Engineer: An arginine stands out at this site, set among cysteine-bearing loops beside a patch of strands. It belongs to the hydrogenase maturation factor HypA from Eubacteriales, and the binder is an antibody Fv.

The target sequence is MHEMGIVLNMIETVEQIAAENHAEKIGSLVLQIGELSTAIPVYMKECFDMAKEQTILEDAELIIEIIPGNGVCQDCGKVYNIVKSNAKCPRCGSRIWECISGRELLIKEIGVYEA

The starting design is VH: EVQLVQSGAEVKKPGASVKVSCKASGYDVTNDSIYWVRQAPGQGLEWIGEIHFYFGVKNFNEKFKSRATLTVDTSTSTAYLELSSLRSEDTAVYYCARMDDEPYWGQGTLVTVSS VL: DIQMTQSPSSLSASVGDRVTITCKASQNIYSNLAWFQQKPGKAPKGLIYSADSLQSGVPSRFSGSGSGTDFTLTISSLQPEDFATYYCQQLSSRPLTFGQGTKVEIK

Predicted structure:
Amino acid sequence: MHEMGIVLNMIETVEQIAAENHAEKIGSLVLQIGELSTAIPVYMKECFDMAKEQTILEDAELIIEIIPGNGVCQDCGKVYNIVKSNAKCPRCGSRIWECISGRELLIKEIGVYEA
Amino acid sequence: EVQLVQSGAEVKKPGASVKVSCKASGYDVTNDSIYWVRQAPGQGLEWIGEIHFYFGVKNFNEKFKSRATLTVDTSTSTAYLELSSLRSEDTAVYYCARMDDEPYWGQGTLVTVSS
Amino acid sequence: DIQMTQSPSSLSASVGDRVTITCKASQNIYSNLAWFQQKPGKAPKGLIYSADSLQSGVPSRFSGSGSGTDFTLTISSLQPEDFATYYCQQLSSRPLTFGQGTKVEIK
């Protein structure tokens, strides 16, 4: 279970940060997932809902923000969205590109439930 | 409406640098690049390079790559061209432009290099 | 580098004439071509993008055609305000290059 391993590590990281900041309950977690990453948002959500039980994240809402997958055309230099274009440069038609965004998988924000 | 407003005319001595600004309005600049083009007196148009507003990806005409610096300030929607080691043949009107969709040009900035 | 060659370099025509300007690319640029008009002392103005798409606010007497390597700008009935220099530009491959320009003079 690729996503479950990621989620378990994420929960561990959040618990460590919460301990260092004296937080006892987490109300929200904002996760950024690039649309070119291998992590599937719906599976991440499902794994999180299962794994959060009996942790400080038990009542937390997981909010997933999708980061657009952009590349640079290696022929004409245009920056464009790889997913929307089906990996074909809209300026010159080239299929040769280099990734500049959209492979992210990171915790953006941890919301403390109460002060 | 799309507008590109450039800084005023400059007079420089050989060996100096000049920094031309280009303030964009009337569209979402974060999805587009700004192009820089110059025109010497009585001559045609010459592409200097481009910079993407959000990602900062740059493409240069090799002729200028060692002397030109392209930057952006997203908080003010302003792009900058800095050209160093100026020579008399750098005397030209410098234009910024948006060309990723319908082309729109700035009004131009006359840079005069004379001893 | 892709060379863009315009023909003619200059022309003279009367009001009402049909004017045709050609632009030839040294290699296939598909439809990745723009046309610009520049009047003396003014910034260039976009006319045509994507080879044949008219920019908003440009009179319908202007049209563009072509694909691959051969492109044409047509002014169907020349007006006194069309006195200008016209440029093509390719956007297919770096460096992004311009044609040398075509000066249109009204008789």

Numbering is sequential along the target, heavy chain (HC) and light chain (LC). How does the Fv meet the site?

Analyst: Every structure and outcome here is computed, with effects judged from a predicted interface and nothing measured in a lab. The arginine, target R91, makes a salt bridge with HC E50, hydrogen-bonds to HC Y35 and rests against LC L91. HC H52, F55 and V57 cover the strands around target V79. LC R94 and HC N59 follow target Q74 to G77, while LC N32 meets target C92.

Engineer: With that as the reference, what comes of HC D100Q in CDR-H3 and LC S92H in CDR-L3?

Analyst: The pair ranks far worse. HC D100 grazes target K78, and LC S92 skims target D75, C76 and C92. Losing a negative charge near lysine or crowding the loops could be responsible, but the variant has no reliable placement to inspect.

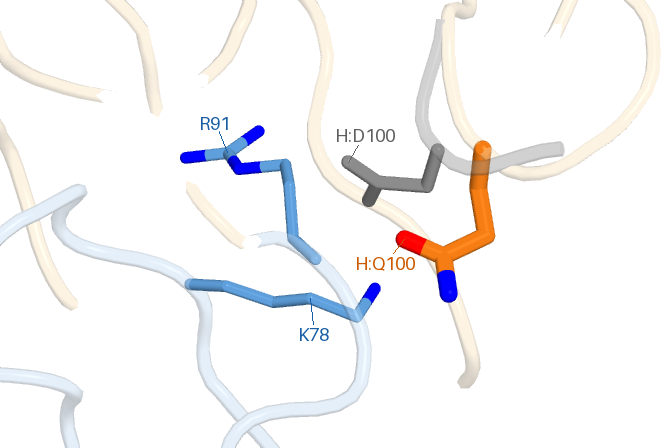
HC D100Q is overlaid on the earlier pose near target K78 and R91, with the old side chain gray, the new one orange and the target blue. These views use one predicted model apiece and draw its polar contacts as dashes; only those that persist from model to model count as bonds in the text.

Engineer: What about LC N32T, S53T and S92A, one in each light-chain CDR?

Analyst: They are predicted to be very damaging, leaving the docking uncertain. LC S53 has no steady target contact, so suspicion falls on the other two substitutions, both beside target C92.

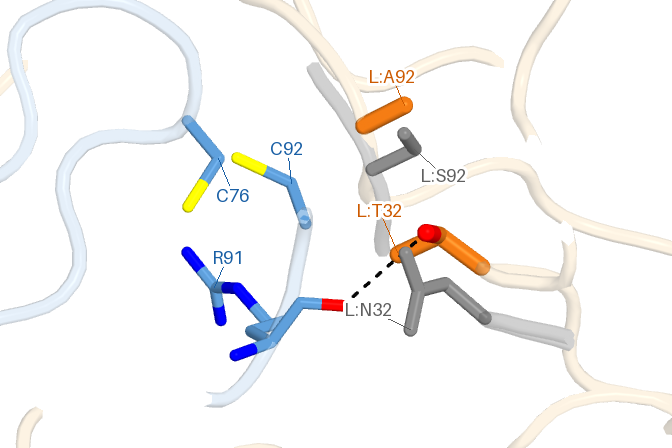
LC N32T and S92A appear with target C76, R91 and C92.

Engineer: How do larger aromatics fare, with HC H52Y, HC D100W and LC S92Y?

Analyst: This is expected to be a much weaker binder. HC H52 lies against target V79, while the other two positions only brush the target. Light contact need not mean spare room, and the rings may not fit, though no dependable pose confirms that.

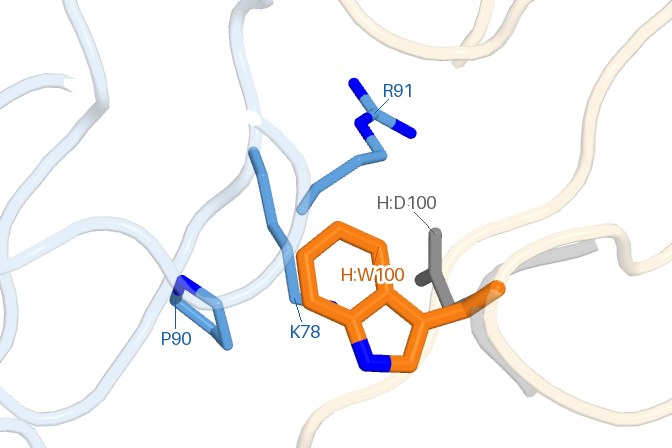
HC D100W is superimposed on the earlier pose beside target K78, P90 and R91.

Engineer: And HC V57I with LC Y30F and S92Y?

Analyst: That round ranks far worse, with no convincing arrangement. Isoleucine enlarges a side chain already touching target V72 and V79, and LC Y30 has no consistent partner. Tyrosine at LC 92 is the biggest change, but its effect is not isolated.

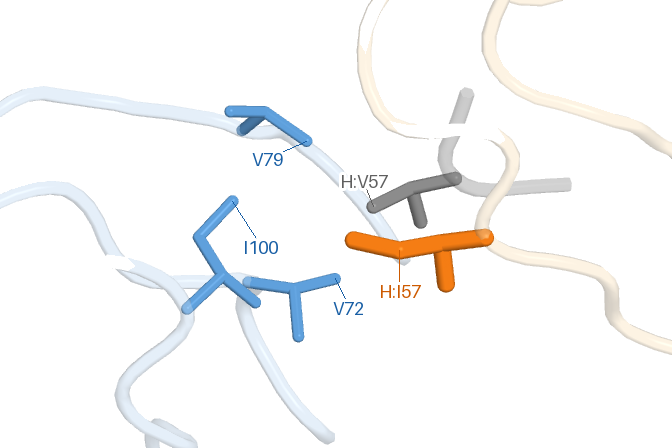
HC V57I is shown with target V72, V79 and I100.

Engineer: What happens with HC Y35F, HC F55R and LC R94L?

Analyst: They are expected to hurt badly, and the complex becomes uncertain. HC Y35F removes the hydroxyl bonded to target R91. HC F55R puts a charge where a ring covers target N70, V79, I100 and S101. LC R94L gives up the side chain bonded to target Q74's backbone. Any of these could contribute.

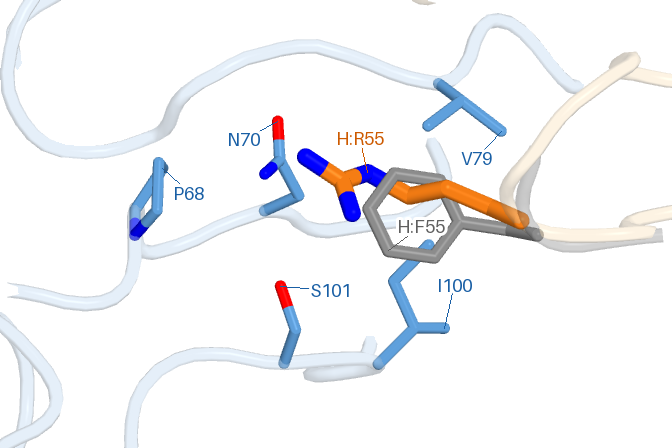
HC F55R is laid onto the earlier pose among target N70, V79, I100 and S101.

Engineer: Suppose HC V57D comes with LC Y30F and L96N?

Analyst: A far weaker binder is predicted, without a settled pose. Aspartate against hydrophobic target V72 and V79 would probably shed water without gaining a partner. LC L96N also makes a marginal contact with target C76 and R91 more polar.

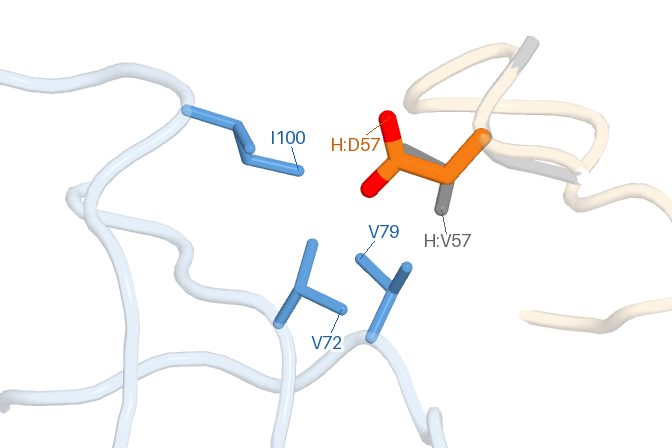
HC V57D is overlaid on the earlier pose by target V72, V79 and I100.

Engineer: What of HC D100I and LC L96Y?

Analyst: Together they rank far worse and cannot be placed with confidence. Isoleucine offers target K78 no charge, and tyrosine may be too bulky near target C76 and R91.

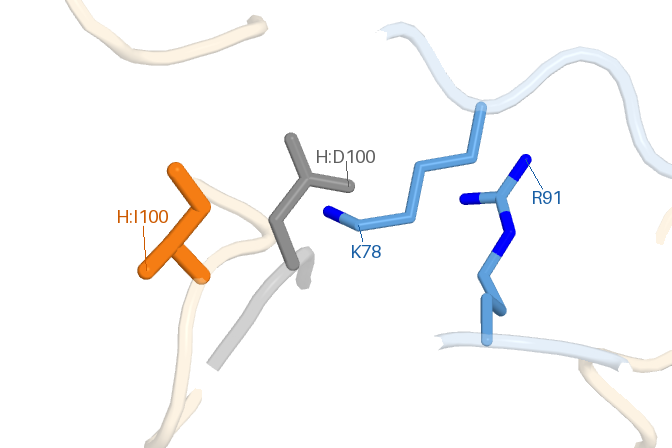
HC D100I is set on the earlier pose with target K78 and R91.

Engineer: How about HC D100T with LC Y30F and S93Q?

Analyst: The set is predicted to be highly damaging. The acid near target K78 disappears again, and glutamine lengthens a residue skimming target D75 and C76. With no trustworthy structure, the cause stays open.

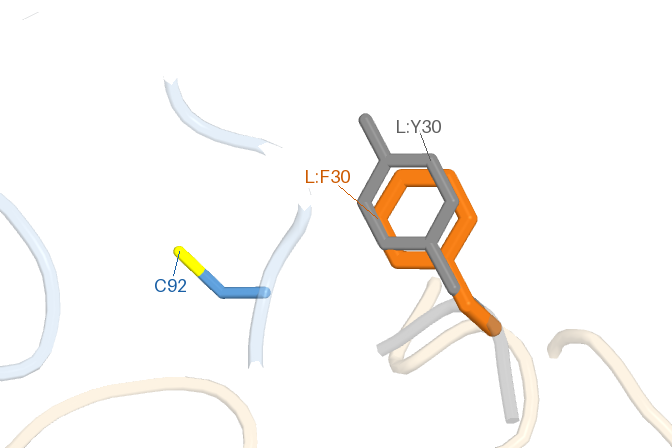
LC Y30F is drawn with target C92.

Engineer: What follows from HC H52M and LC R94Y?

Analyst: They rank far worse, so the starting design is still the reference. A flexible chain replaces the ring on target V79, and a rigid ring replaces arginine along target Q74 to G77. Either might fit poorly, but the new contacts are unresolved.

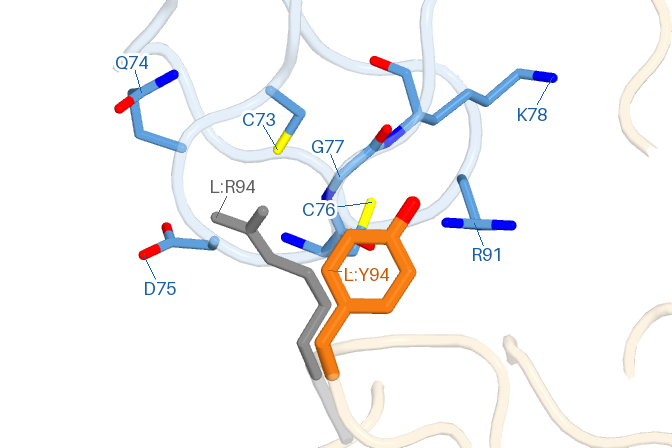
LC R94Y is superimposed on the earlier pose along target C73 to K78 and R91.

Engineer: And the neighbouring substitutions LC S93K and R94S?

Analyst: These are predicted to be advantageous, and both enter the reference. LC S94 keeps the backbone-to-backbone hydrogen bond with target D75 and the contact with C76, while losing those with Q74 and G77. LC K93, like the serine before it, only brushes target D75 and C76. Its charge might suit the aspartate, but the contacts do not explain the gain.

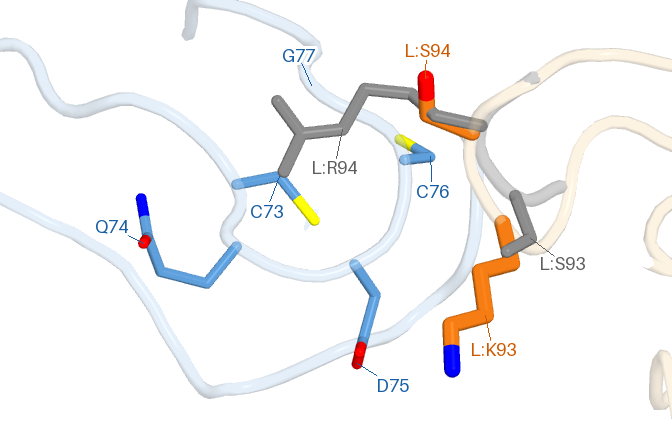
LC R94S and S93K appear beside target C73 to G77.

Engineer: From there, what do HC N59Q and LC S92A do?

Analyst: They are expected to hurt greatly, and no clear pose emerges. Glutamine's extra length could disrupt the hydrogen bond to target G77's backbone, while alanine removes a hydroxyl near the target cysteines. This round cannot separate the two.

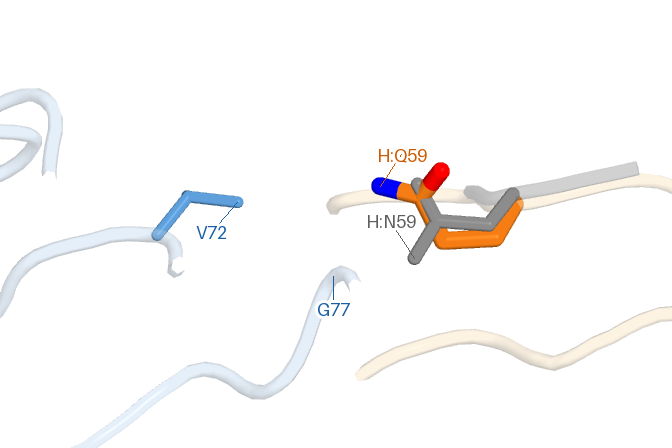
HC N59Q is shown with target V72 and G77.

Engineer: What about HC N31E, HC D100E and LC L91R?

Analyst: That combination ranks better and becomes the reference. HC D100 already forms a salt bridge with target K78 by this stage, and glutamate preserves it. LC R91 lies against target R91 as leucine does, despite their like charges, and HC E31, in CDR-H1, has no steady contact. Elsewhere, HC N59 shifts its hydrogen bond from the backbone of target G77 to that of C76, and HC Y35 loses its packing against target R91. Glutamate's reach may help, but no single substitution can take the credit.

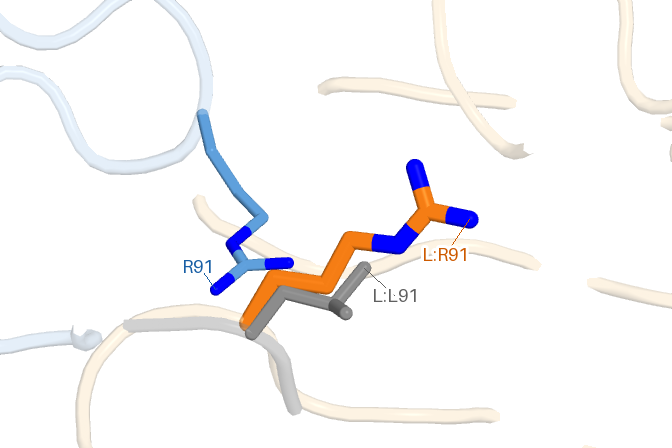
LC L91R is drawn with target R91.

Engineer: How do LC N32T and S92A fare on this background?

Analyst: They rank far worse. In the reference, LC N32 both touches target C92 and hydrogen-bonds to its backbone; threonine keeps only the touch. LC A92 no longer grazes target D75, and HC N59 loses its bond to target C76. The missing hydrogen bonds may contribute to the drop.

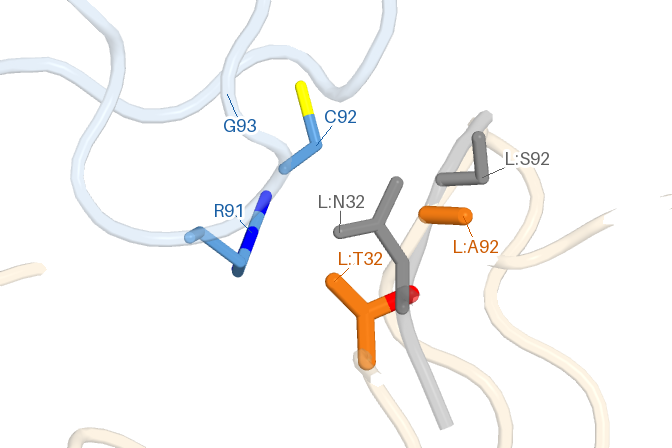
LC N32T and S92A appear with target R91, C92 and G93.

Engineer: And LC N32D and S92F at the same positions?

Analyst: The result is expected to be a much weaker binder, with no reliable docking. Aspartate cannot donate a hydrogen bond as asparagine can, which may matter at target C92, and phenylalanine may crowd the loops.

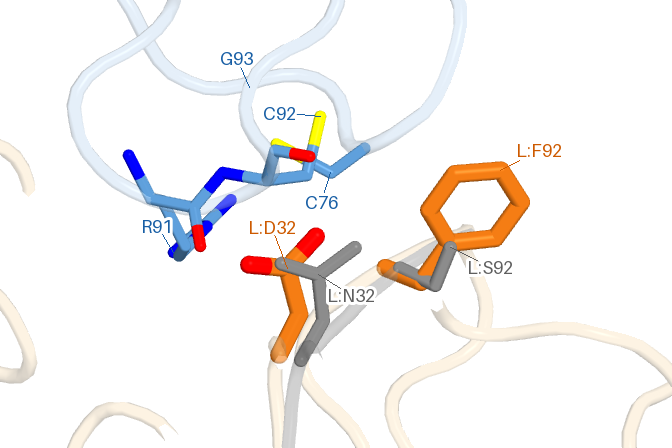
LC N32D and S92F are overlaid on the earlier pose near target C76, R91, C92 and G93.

Engineer: What comes of HC Y35T, HC N59Q and LC S31K?

Analyst: They are expected to help, and all three are kept. HC T35 gives up tyrosine's faint contact with target R91. HC Q59 rests against target G77 instead of bonding to C76's backbone, and LC 31, in CDR-L1, has no steady contact either way. The contacts offer no clear reason for the gain. Since glutamine is accommodated here, LC S92A is the likelier culprit in their earlier pairing, although the backgrounds differ.

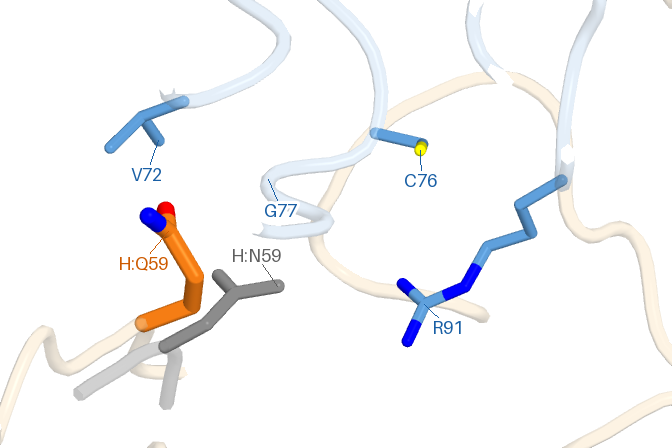
HC N59Q is shown with target V72, C76, G77 and R91.

Engineer: Which design ranks best overall?

Analyst: The one carrying HC N31E, Y35T, N59Q and D100E with LC S31K, L91R, S93K and R94S. It ranks far better than the start, and its predicted interface is moderately confident.

Its sequence is VH: EVQLVQSGAEVKKPGASVKVSCKASGYDVTEDSITWVRQAPGQGLEWIGEIHFYFGVKQFNEKFKSRATLTVDTSTSTAYLELSSLRSEDTAVYYCARMEDEPYWGQGTLVTVSS VL: DIQMTQSPSSLSASVGDRVTITCKASQNIYKNLAWFQQKPGKAPKGLIYSADSLQSGVPSRFSGSGSGTDFTLTISSLQPEDFATYYCQQRSKSPLTFGQGTKVEIK

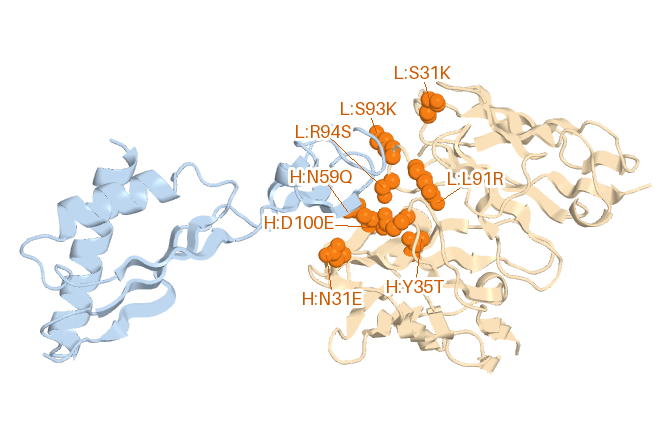
The whole final complex has the target in pale blue and the binder in pale orange, with side chains that differ from the start as orange spheres.

Engineer: So what does this target want from a binder?

Analyst: The predictions favor acids facing its basic residues: HC E50 for target R91, and aspartate or glutamate at HC 100 for target K78. On the strands around target V79, they favor the rings of HC H52 and F55 and the compact, hydrophobic HC V57, with HC Q59 against target G77. Along the loops, they favor the amide of LC N32 at target C92 and a backbone hydrogen bond from LC 94 to target D75, for which serine suffices. LC R91 and L96 supply packing against target R91.

They disfavor sets that put charge at HC 55 or 57, remove the acid at HC 100, or replace HC H52 or LC N32. Every round that changes LC S92 also ranks far worse, despite its faint contacts. No substitution appears alone, so these preferences are inferred from combinations.